Scientist: The target is a bacterial thioredoxin domain-containing protein: MAVLSVAASKNDHVQGSLDAPVVLVEYADYQCPHCGEVFSLVQRLQQRFGDALCVVFRNFPLVQSHPQALPAAIVAEHAAAHGQFWPAHDALFRSQQQLGEVVYRELMRELGLSADAMMAAMETPAYMQRIQNDIEGGVRSGVKGTPTFFVNGEIFTPQSSFEELYERINAVVTHAV

The starting design is a 63-residue minibinder: MTKRQMHFAVLGMYTVLLFAGKLSPETFAEVKEKFARLIHTDDRDPQNRLYKEIMKLLDEAEQ

Modelled complex:
């Protein structure tokens, strides 16, 4: 069973508390259709489990398959540098079918951020380095494709569908009481 | 090639080769070090040289 080799920390993009009974780490690609499908599932999990669930997102852009995966990841990292990771993250998945410069510029406008600064961000060393670190950590942890989830550091392998995350998380939460 | 195009090409091929398990520890370390230098330089001559060096290493690892 593959286990997470890079522990979740406050340096991650975190929604919730790292002290929660369940920490769900996702390696994903903004242009991956399956990642787009599970986006709504993760939101439903957060609604159901509230403070018992912490979500962590890490980049795993399949750059050779998805021409906008890396640009979208950089846009999210740029927004993160301005305290706006989760609004940008959510907007990128909601606009998955139209990812491109038009979407990125509109997102910057909606967030009150400079579109020209965002376009310059495509060459920013820190964002590229973070994304590279996410990819490397994912490969070391056994990520073979996207999306890949880890529940409290253990890889989640669905038998039939990712909806099984619900039961996996619920089992941990009910036993943590 | 622009700086952006160089960065994207390197990361894309690097990711594929990581998936495939085709990077020896020595090649991994060398590519990682050179890519860190590539993303931090604004001068065209070092950019072009580093890009060519990295892609040669990745091409050899792919074979």
């Amino acid at each position: 069973m593959a286990v997470l080799s890079v522990a979740a920390s406050k340096n991650d993009h975190v929604q919730g508390s790292l002290d929660a009974p369940v920490v769900l780490v996702e390696y994903a690609d903004y242009q991956c259709p399956h990642c787009g499908e599970v986006f709504s599932l993760v939101q439903r999990l957060q609604q159901r489990f509230g403070d018992a669930l912490c979500v962590v997102f890490r980049n795993f852009p399949l750059v050779q398959s998805h021409p906008q995966a890396l640009p979208a990841a950089i846009v999210a990292e740029h927004a993160a540098a301005h305290g706006q990771f989760w609004p940008a993250h959510d907007a990128l998945f909601r606009s998955q079918q139209q990812l491109g410069e038009v979407v990125y510029r509109e997102l910057m406008r909606e967030l009150g951020l400079s579109a020209d600064a965002m376009m310059a961000a495509m060459e920013t060393p820190a964002y590229m380095q973070r994304i590279q670190n996410d990819i490397e950590g994912g490969v070391r942890s056994g990520v073979k494709g996207t999306p890949t989830f880890f529940v409290n550091g253990e890889i989640f392998t669905p038998q039939s569908s990712f909806e099984e995350l619900y039961e996996r998380i619920n089992a941990v939460v009910t036993h943590a009481v | 090639m622009t700086k952006r195009q160089m960065h994207f090409a390197v990361l894309g091929m690097y990711t594929v080769l990581l998936f495939a398990g085709k990077l020896s520890p020595e090649t991994f370390a060398e590519v990682k070090e050179k890519f860190a230098r590539l993303i931090h330089t604004d001068d065209r001559d070092p950019q072009n040289r580093l890009y060519k060096e990295i892609m040669k290493l990745l091409d050899e690892a792919e074979q």

Where do they meet?

Colleague: The binder's first two helices lie against a helical stretch of the target from Met122 to Val139, a patch around Leu70, and nearby loops. The structures and binding effects I describe are plausible, but all are computed rather than measured.

Scientist: In the binder's first helix, Phe8 rests against target Leu70, Pro71, Ile74 and Met128. Does Phe8 to Thr lose or gain affinity?

Colleague: It loses predicted affinity. No reliable pose emerges, but a small polar residue probably cannot cover that hydrophobic patch.

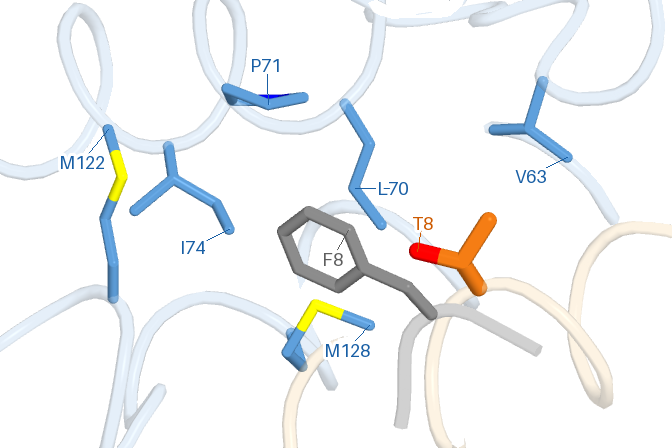
Phe8 to Thr, with the old side chain gray, the new one orange, and target residues including Leu70, Pro71, Ile74 and Met128 blue. Only one of the repeated predictions is pictured each time, with dashes for its possible hydrogen bonds; the text counts only contacts that most of the models share.

Scientist: On the same helix, Tyr14 contacts target Gln132 and hydrogen-bonds to Glu136. Does Tyr14 to Lys bind more tightly?

Colleague: No, predicted binding is far weaker, and the placement is uncertain. Lysine could in principle pair with the glutamate, but charge apparently cannot replace the ring and its hydroxyl.

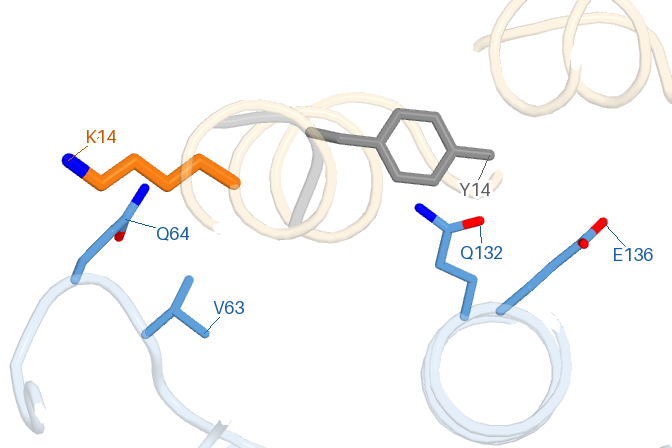
Tyr14 to Lys, near target Gln132 and Glu136.

Scientist: Binder Leu18, a turn along, touches target Val139. Does binding get worse or better with Leu18 to Val?

Colleague: Much worse, the prediction says, with no dependable pose. Valine may be too short to reach its hydrophobic partner.

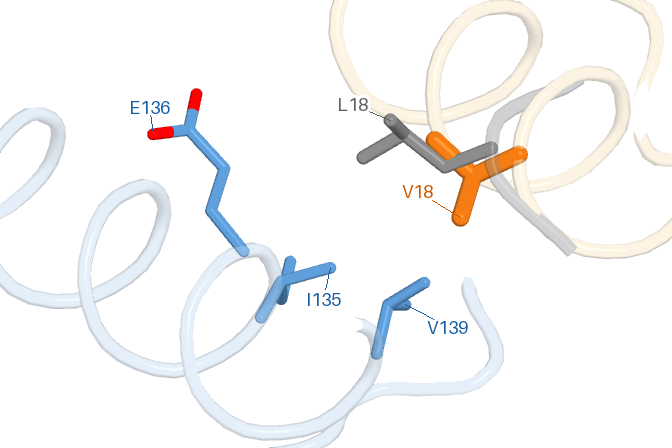
Leu18 to Val, overlaid on the earlier design's pose, with target Ile135, Glu136 and Val139.

Scientist: Binder Leu11 sits among target Leu70, Gln132 and Ile135. Does Leu11 to Val leave affinity intact?

Colleague: No, computed affinity drops sharply. The new contacts are uncertain, but valine has less reach and suits a helix less well, and either could matter.

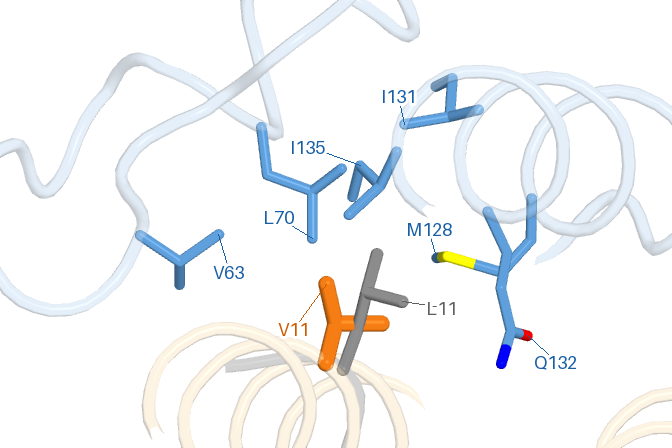
Leu11 to Val, among target Leu70, Gln132 and Ile135.

Scientist: Binder Gly12 only grazes Val63 and Gln64 in a target loop. Is Gly12 to Ala a gain or a loss?

Colleague: A large predicted loss, without a clear binding arrangement. Alanine usually favors a helix, so I suspect there is no room for its methyl group beside that loop.

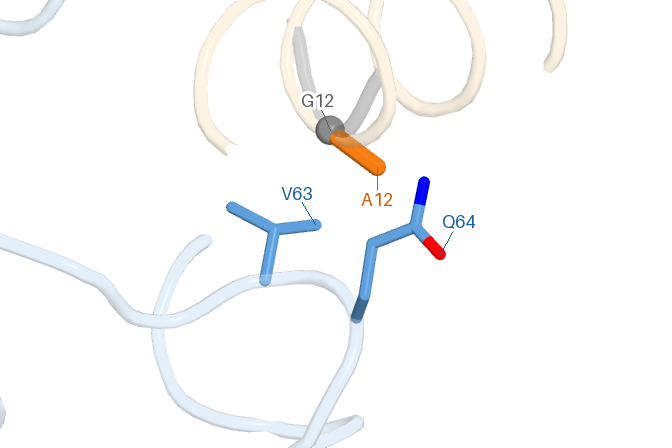
Gly12 to Ala, overlaid on the earlier design's pose, with target Val63 and Gln64.

Scientist: In the binder's second helix, Phe35 lies against target Met128 and Gln132. Does Phe35 to Ser tighten binding?

Colleague: No, modelled binding is much weaker, and the pose is unresolved. Serine presumably leaves bare the surface that the ring covers.

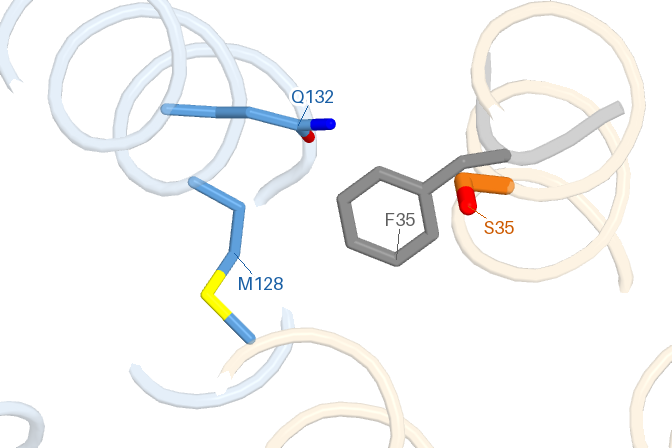
Phe35 to Ser, beside target Met128 and Gln132.

Scientist: Early in the first helix, Arg4 touches target Met122 and Glu123. Is binding worse or better with Arg4 to Ala?

Colleague: Far better in the prediction, making this the best design so far. Ala4 keeps both contacts and adds a backbone hydrogen bond to target Glu123. In this sequence, the smaller residue may let the helix settle more snugly.

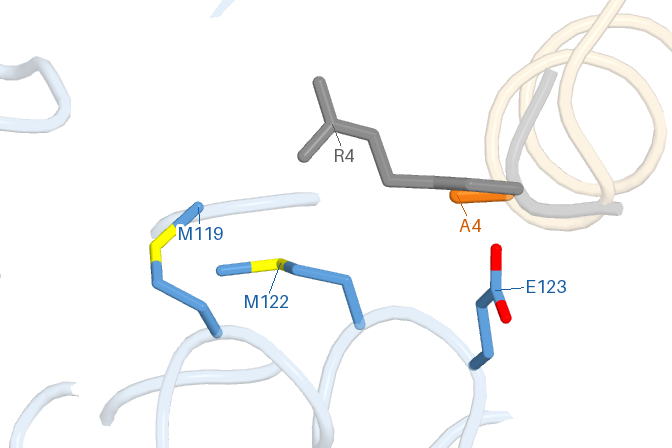
Arg4 to Ala, near target Met119, Met122 and Glu123.

Scientist: We carry Ala4 forward, then. Binder Met13 just brushes target Gln64. Does Met13 to Lys preserve affinity?

Colleague: No, expected affinity falls steeply. Lysine brushes the same residue just as lightly, so the contacts don't explain it.

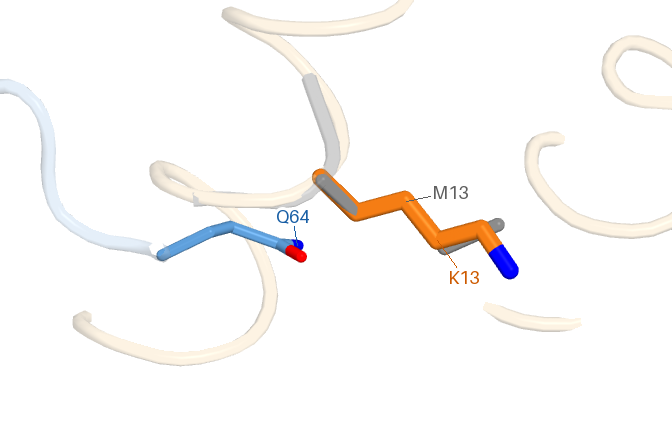
Met13 to Lys, beside target Gln64.

Scientist: Back to binder Phe8, on target Leu70, Pro71, Ile74 and Met128. Does Phe8 to Ile lose or gain affinity?

Colleague: It is predicted to lose a great deal. Ile8 only skims target Val63 and Leu70. Binder Leu11 picks up target Met128, and Gly12 makes a backbone hydrogen bond to target Gln64. However, binder Ala4 loses its Met122 contact and Glu123 hydrogen bond, and Thr15 leaves target Ile135. Taken with threonine, this suggests the patch needs the ring's size and shape.

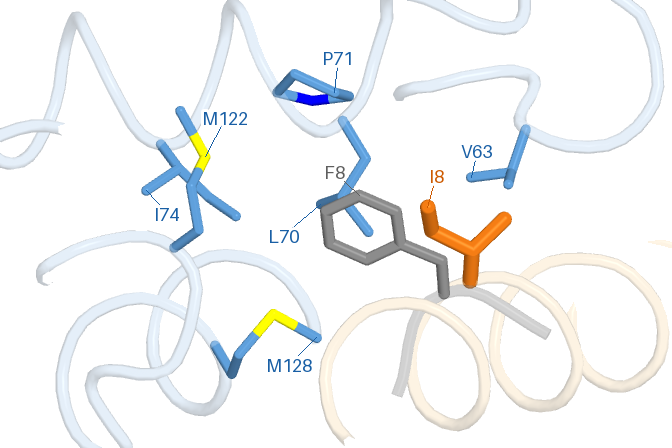
Phe8 to Ile, with target Val63, Leu70, Pro71, Ile74 and Met128.

Scientist: Binder Phe35 still covers target Met128 and Gln132. Does Phe35 to Gly bind more tightly?

Colleague: No, computed binding is far weaker, with no trustworthy pose. Glycine removes the side chain and may also loosen the helix.

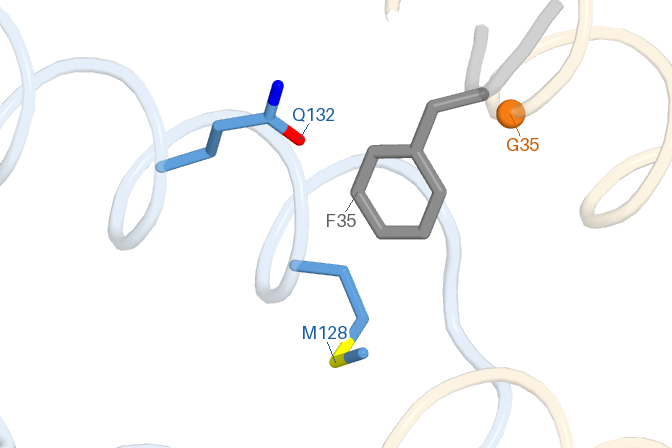
Phe35 to Gly, beside target Met128 and Gln132.

Scientist: Phe28, also in the second helix, leans on target Glu136. Is Phe28 to Lys worse or better?

Colleague: Much worse, as modelled. Lys28 finds no stable contact despite the nearby acid. Binder Ala4 also loses its hydrogen bond, and Phe35 leaves target Met128, so the ring at 28 may help seat both helices.

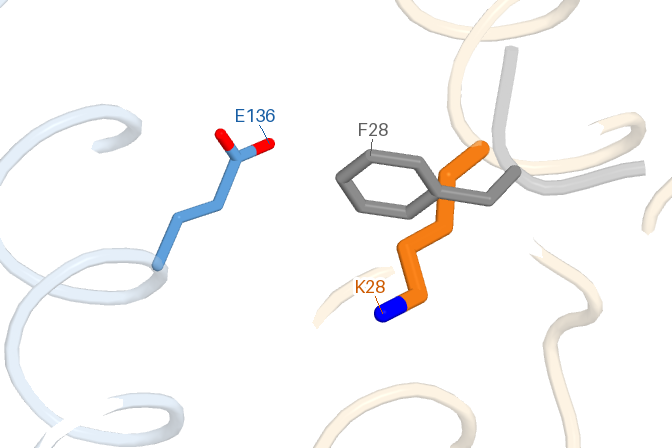
Phe28 to Lys, near target Glu136.

Scientist: Further along that helix, Ile39 meets target Pro125 and Met128. Does Ile39 to Leu leave affinity unchanged?

Colleague: No, predicted affinity actually increases, and Leu39 joins Ala4 in the best design so far. Its partners are the same, so leucine may simply fit them better or stabilize the helix.

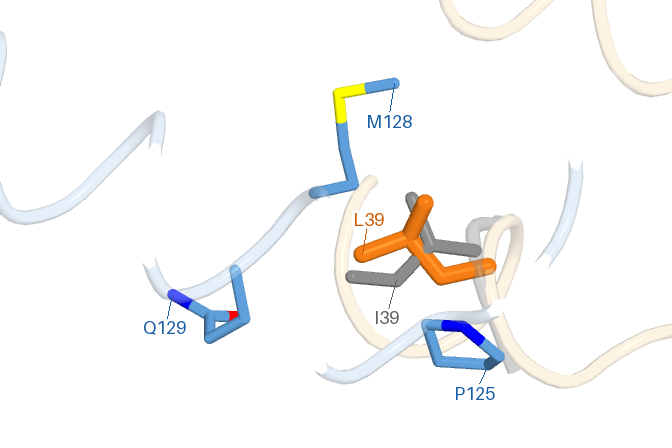
Ile39 to Leu, with target Pro125, Met128 and Gln129.

Scientist: Binder Ala4 touches target Met122 and Glu123, with a backbone hydrogen bond to the latter. Does Ala4 to Arg lose or gain affinity in this round?

Colleague: Neither, by the prediction, so Ala4 stays. Arg4 touches target Met122 and hydrogen-bonds to the backbone of Met119, perhaps compensating. Alanine's earlier advantage seems to depend on the rest of the binder, which now has Leu39.

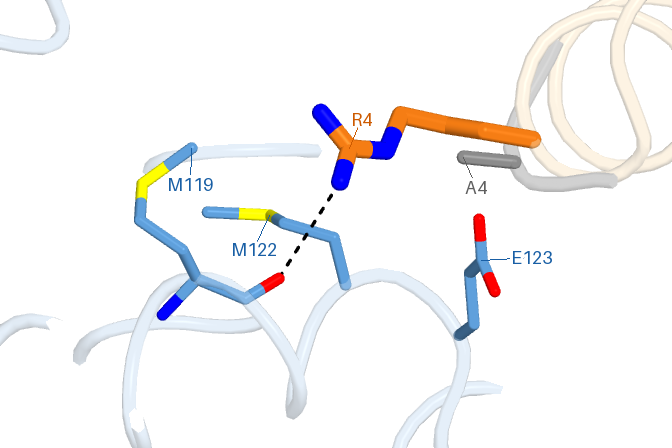
Ala4 to Arg, near target Met119, Met122 and Glu123.

Scientist: His40, in the binder's second helix, rests on target Pro125. Does His40 to Lys bind more tightly?

Colleague: No, it is expected to bind far more weakly. Lys40 has no lasting contact, and target Met128 gains binder His7 but loses Phe35. A compact ring probably suits the proline better than a flexible charged chain does.

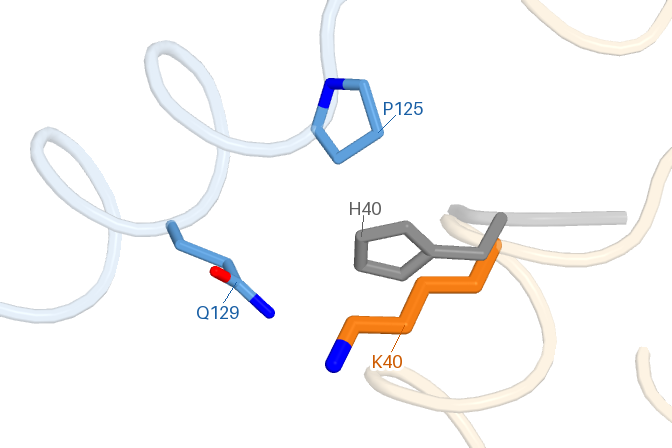
His40 to Lys, near target Pro125 and Gln129.

Scientist: Binder Leu39 contacts target Pro125 and Met128. Does Leu39 to Ala make binding worse or better?

Colleague: Far worse in the prediction, with no settled pose. Alanine favors helices too, so this position probably needs the hydrophobic bulk that leucine and isoleucine supply.

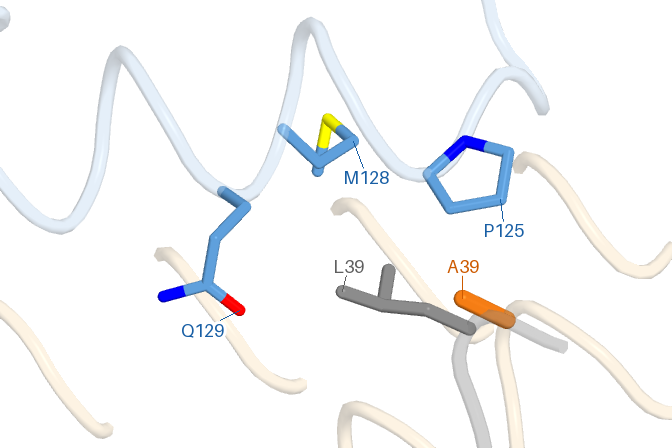
Leu39 to Ala, with target Pro125, Met128 and Gln129.

Scientist: Returning to binder Phe35, against target Met128 and Gln132, does Phe35 to Met leave affinity intact?

Colleague: No, modelled affinity drops heavily, and the placement is unclear. With serine and glycine also losing, I infer that the broad, rigid ring matters beyond hydrophobicity alone.

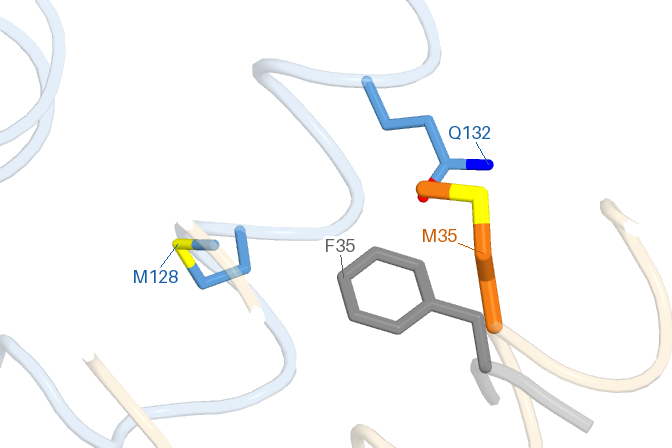
Phe35 to Met, beside target Met128 and Gln132.

Scientist: In the best design so far, Phe19 on the first helix touches Lys144 in a target loop. Does Phe19 to Ile lose or gain affinity?

Colleague: It gains predicted affinity, and the mutation is kept. Ile19 retains target Lys144 and adds Phe60, which Phe19 also touches in the starting design. The compact branched chain may fit these loops better.

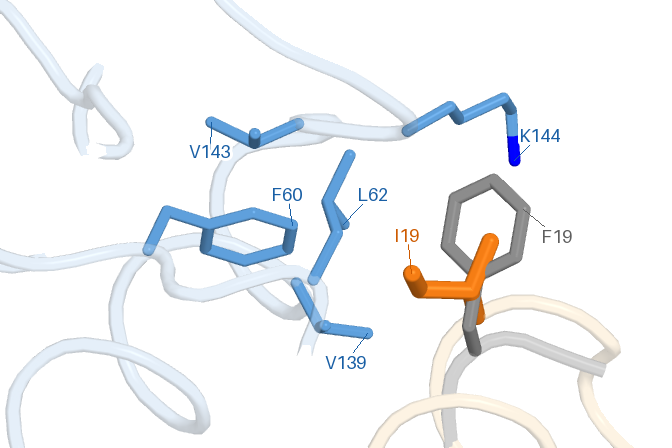
Phe19 to Ile, with target Phe60, Leu62 and Lys144.

Scientist: Which design is best overall?

Colleague: The one combining Arg4 to Ala, Ile39 to Leu and Phe19 to Ile: MTKAQMHFAVLGMYTVLLIAGKLSPETFAEVKEKFARLLHTDDRDPQNRLYKEIMKLLDEAEQ

It is predicted to bind far better than the start, with a confidently modelled interface.

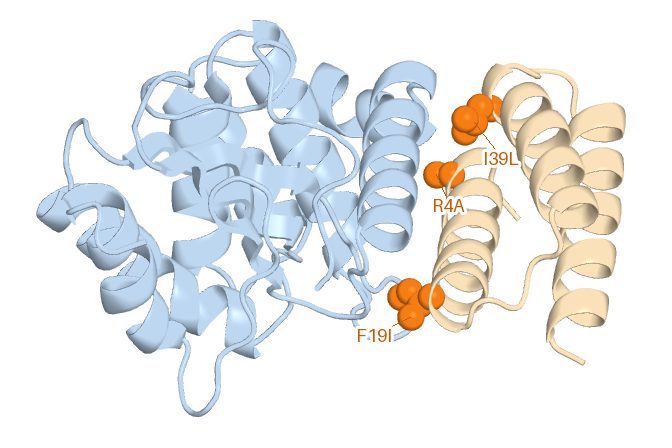
The whole final complex, with the target pale blue, the binder pale orange, and the changed side chains Ala4, Ile19 and Leu39 as orange spheres.

Scientist: So what does this target want from a binder?

Colleague: The predictions favor closely fitted, largely hydrophobic packing from both helices. On the first, that means Phe8 on the target's Leu70 patch, Tyr14 hydrogen-bonded to target Glu136, leucines at 11 and 18, glycine at 12 and isoleucine at 19. Alanine at 4 helps in one setting and ties with arginine in another. On the second, they favor Phe28 against target Glu136, which also forms a salt bridge with the untested binder Lys32. Binder Phe35, Leu39 and His40 cover the surface around target Pro125 and Met128.

They argue against shortening those leucines, enlarging Gly12, or giving up the rings at 8 and 35, even for the hydrophobic replacements tried. They also disfavor lysine at binder positions 13, 14, 28 and 40, even where a target acid lies close by.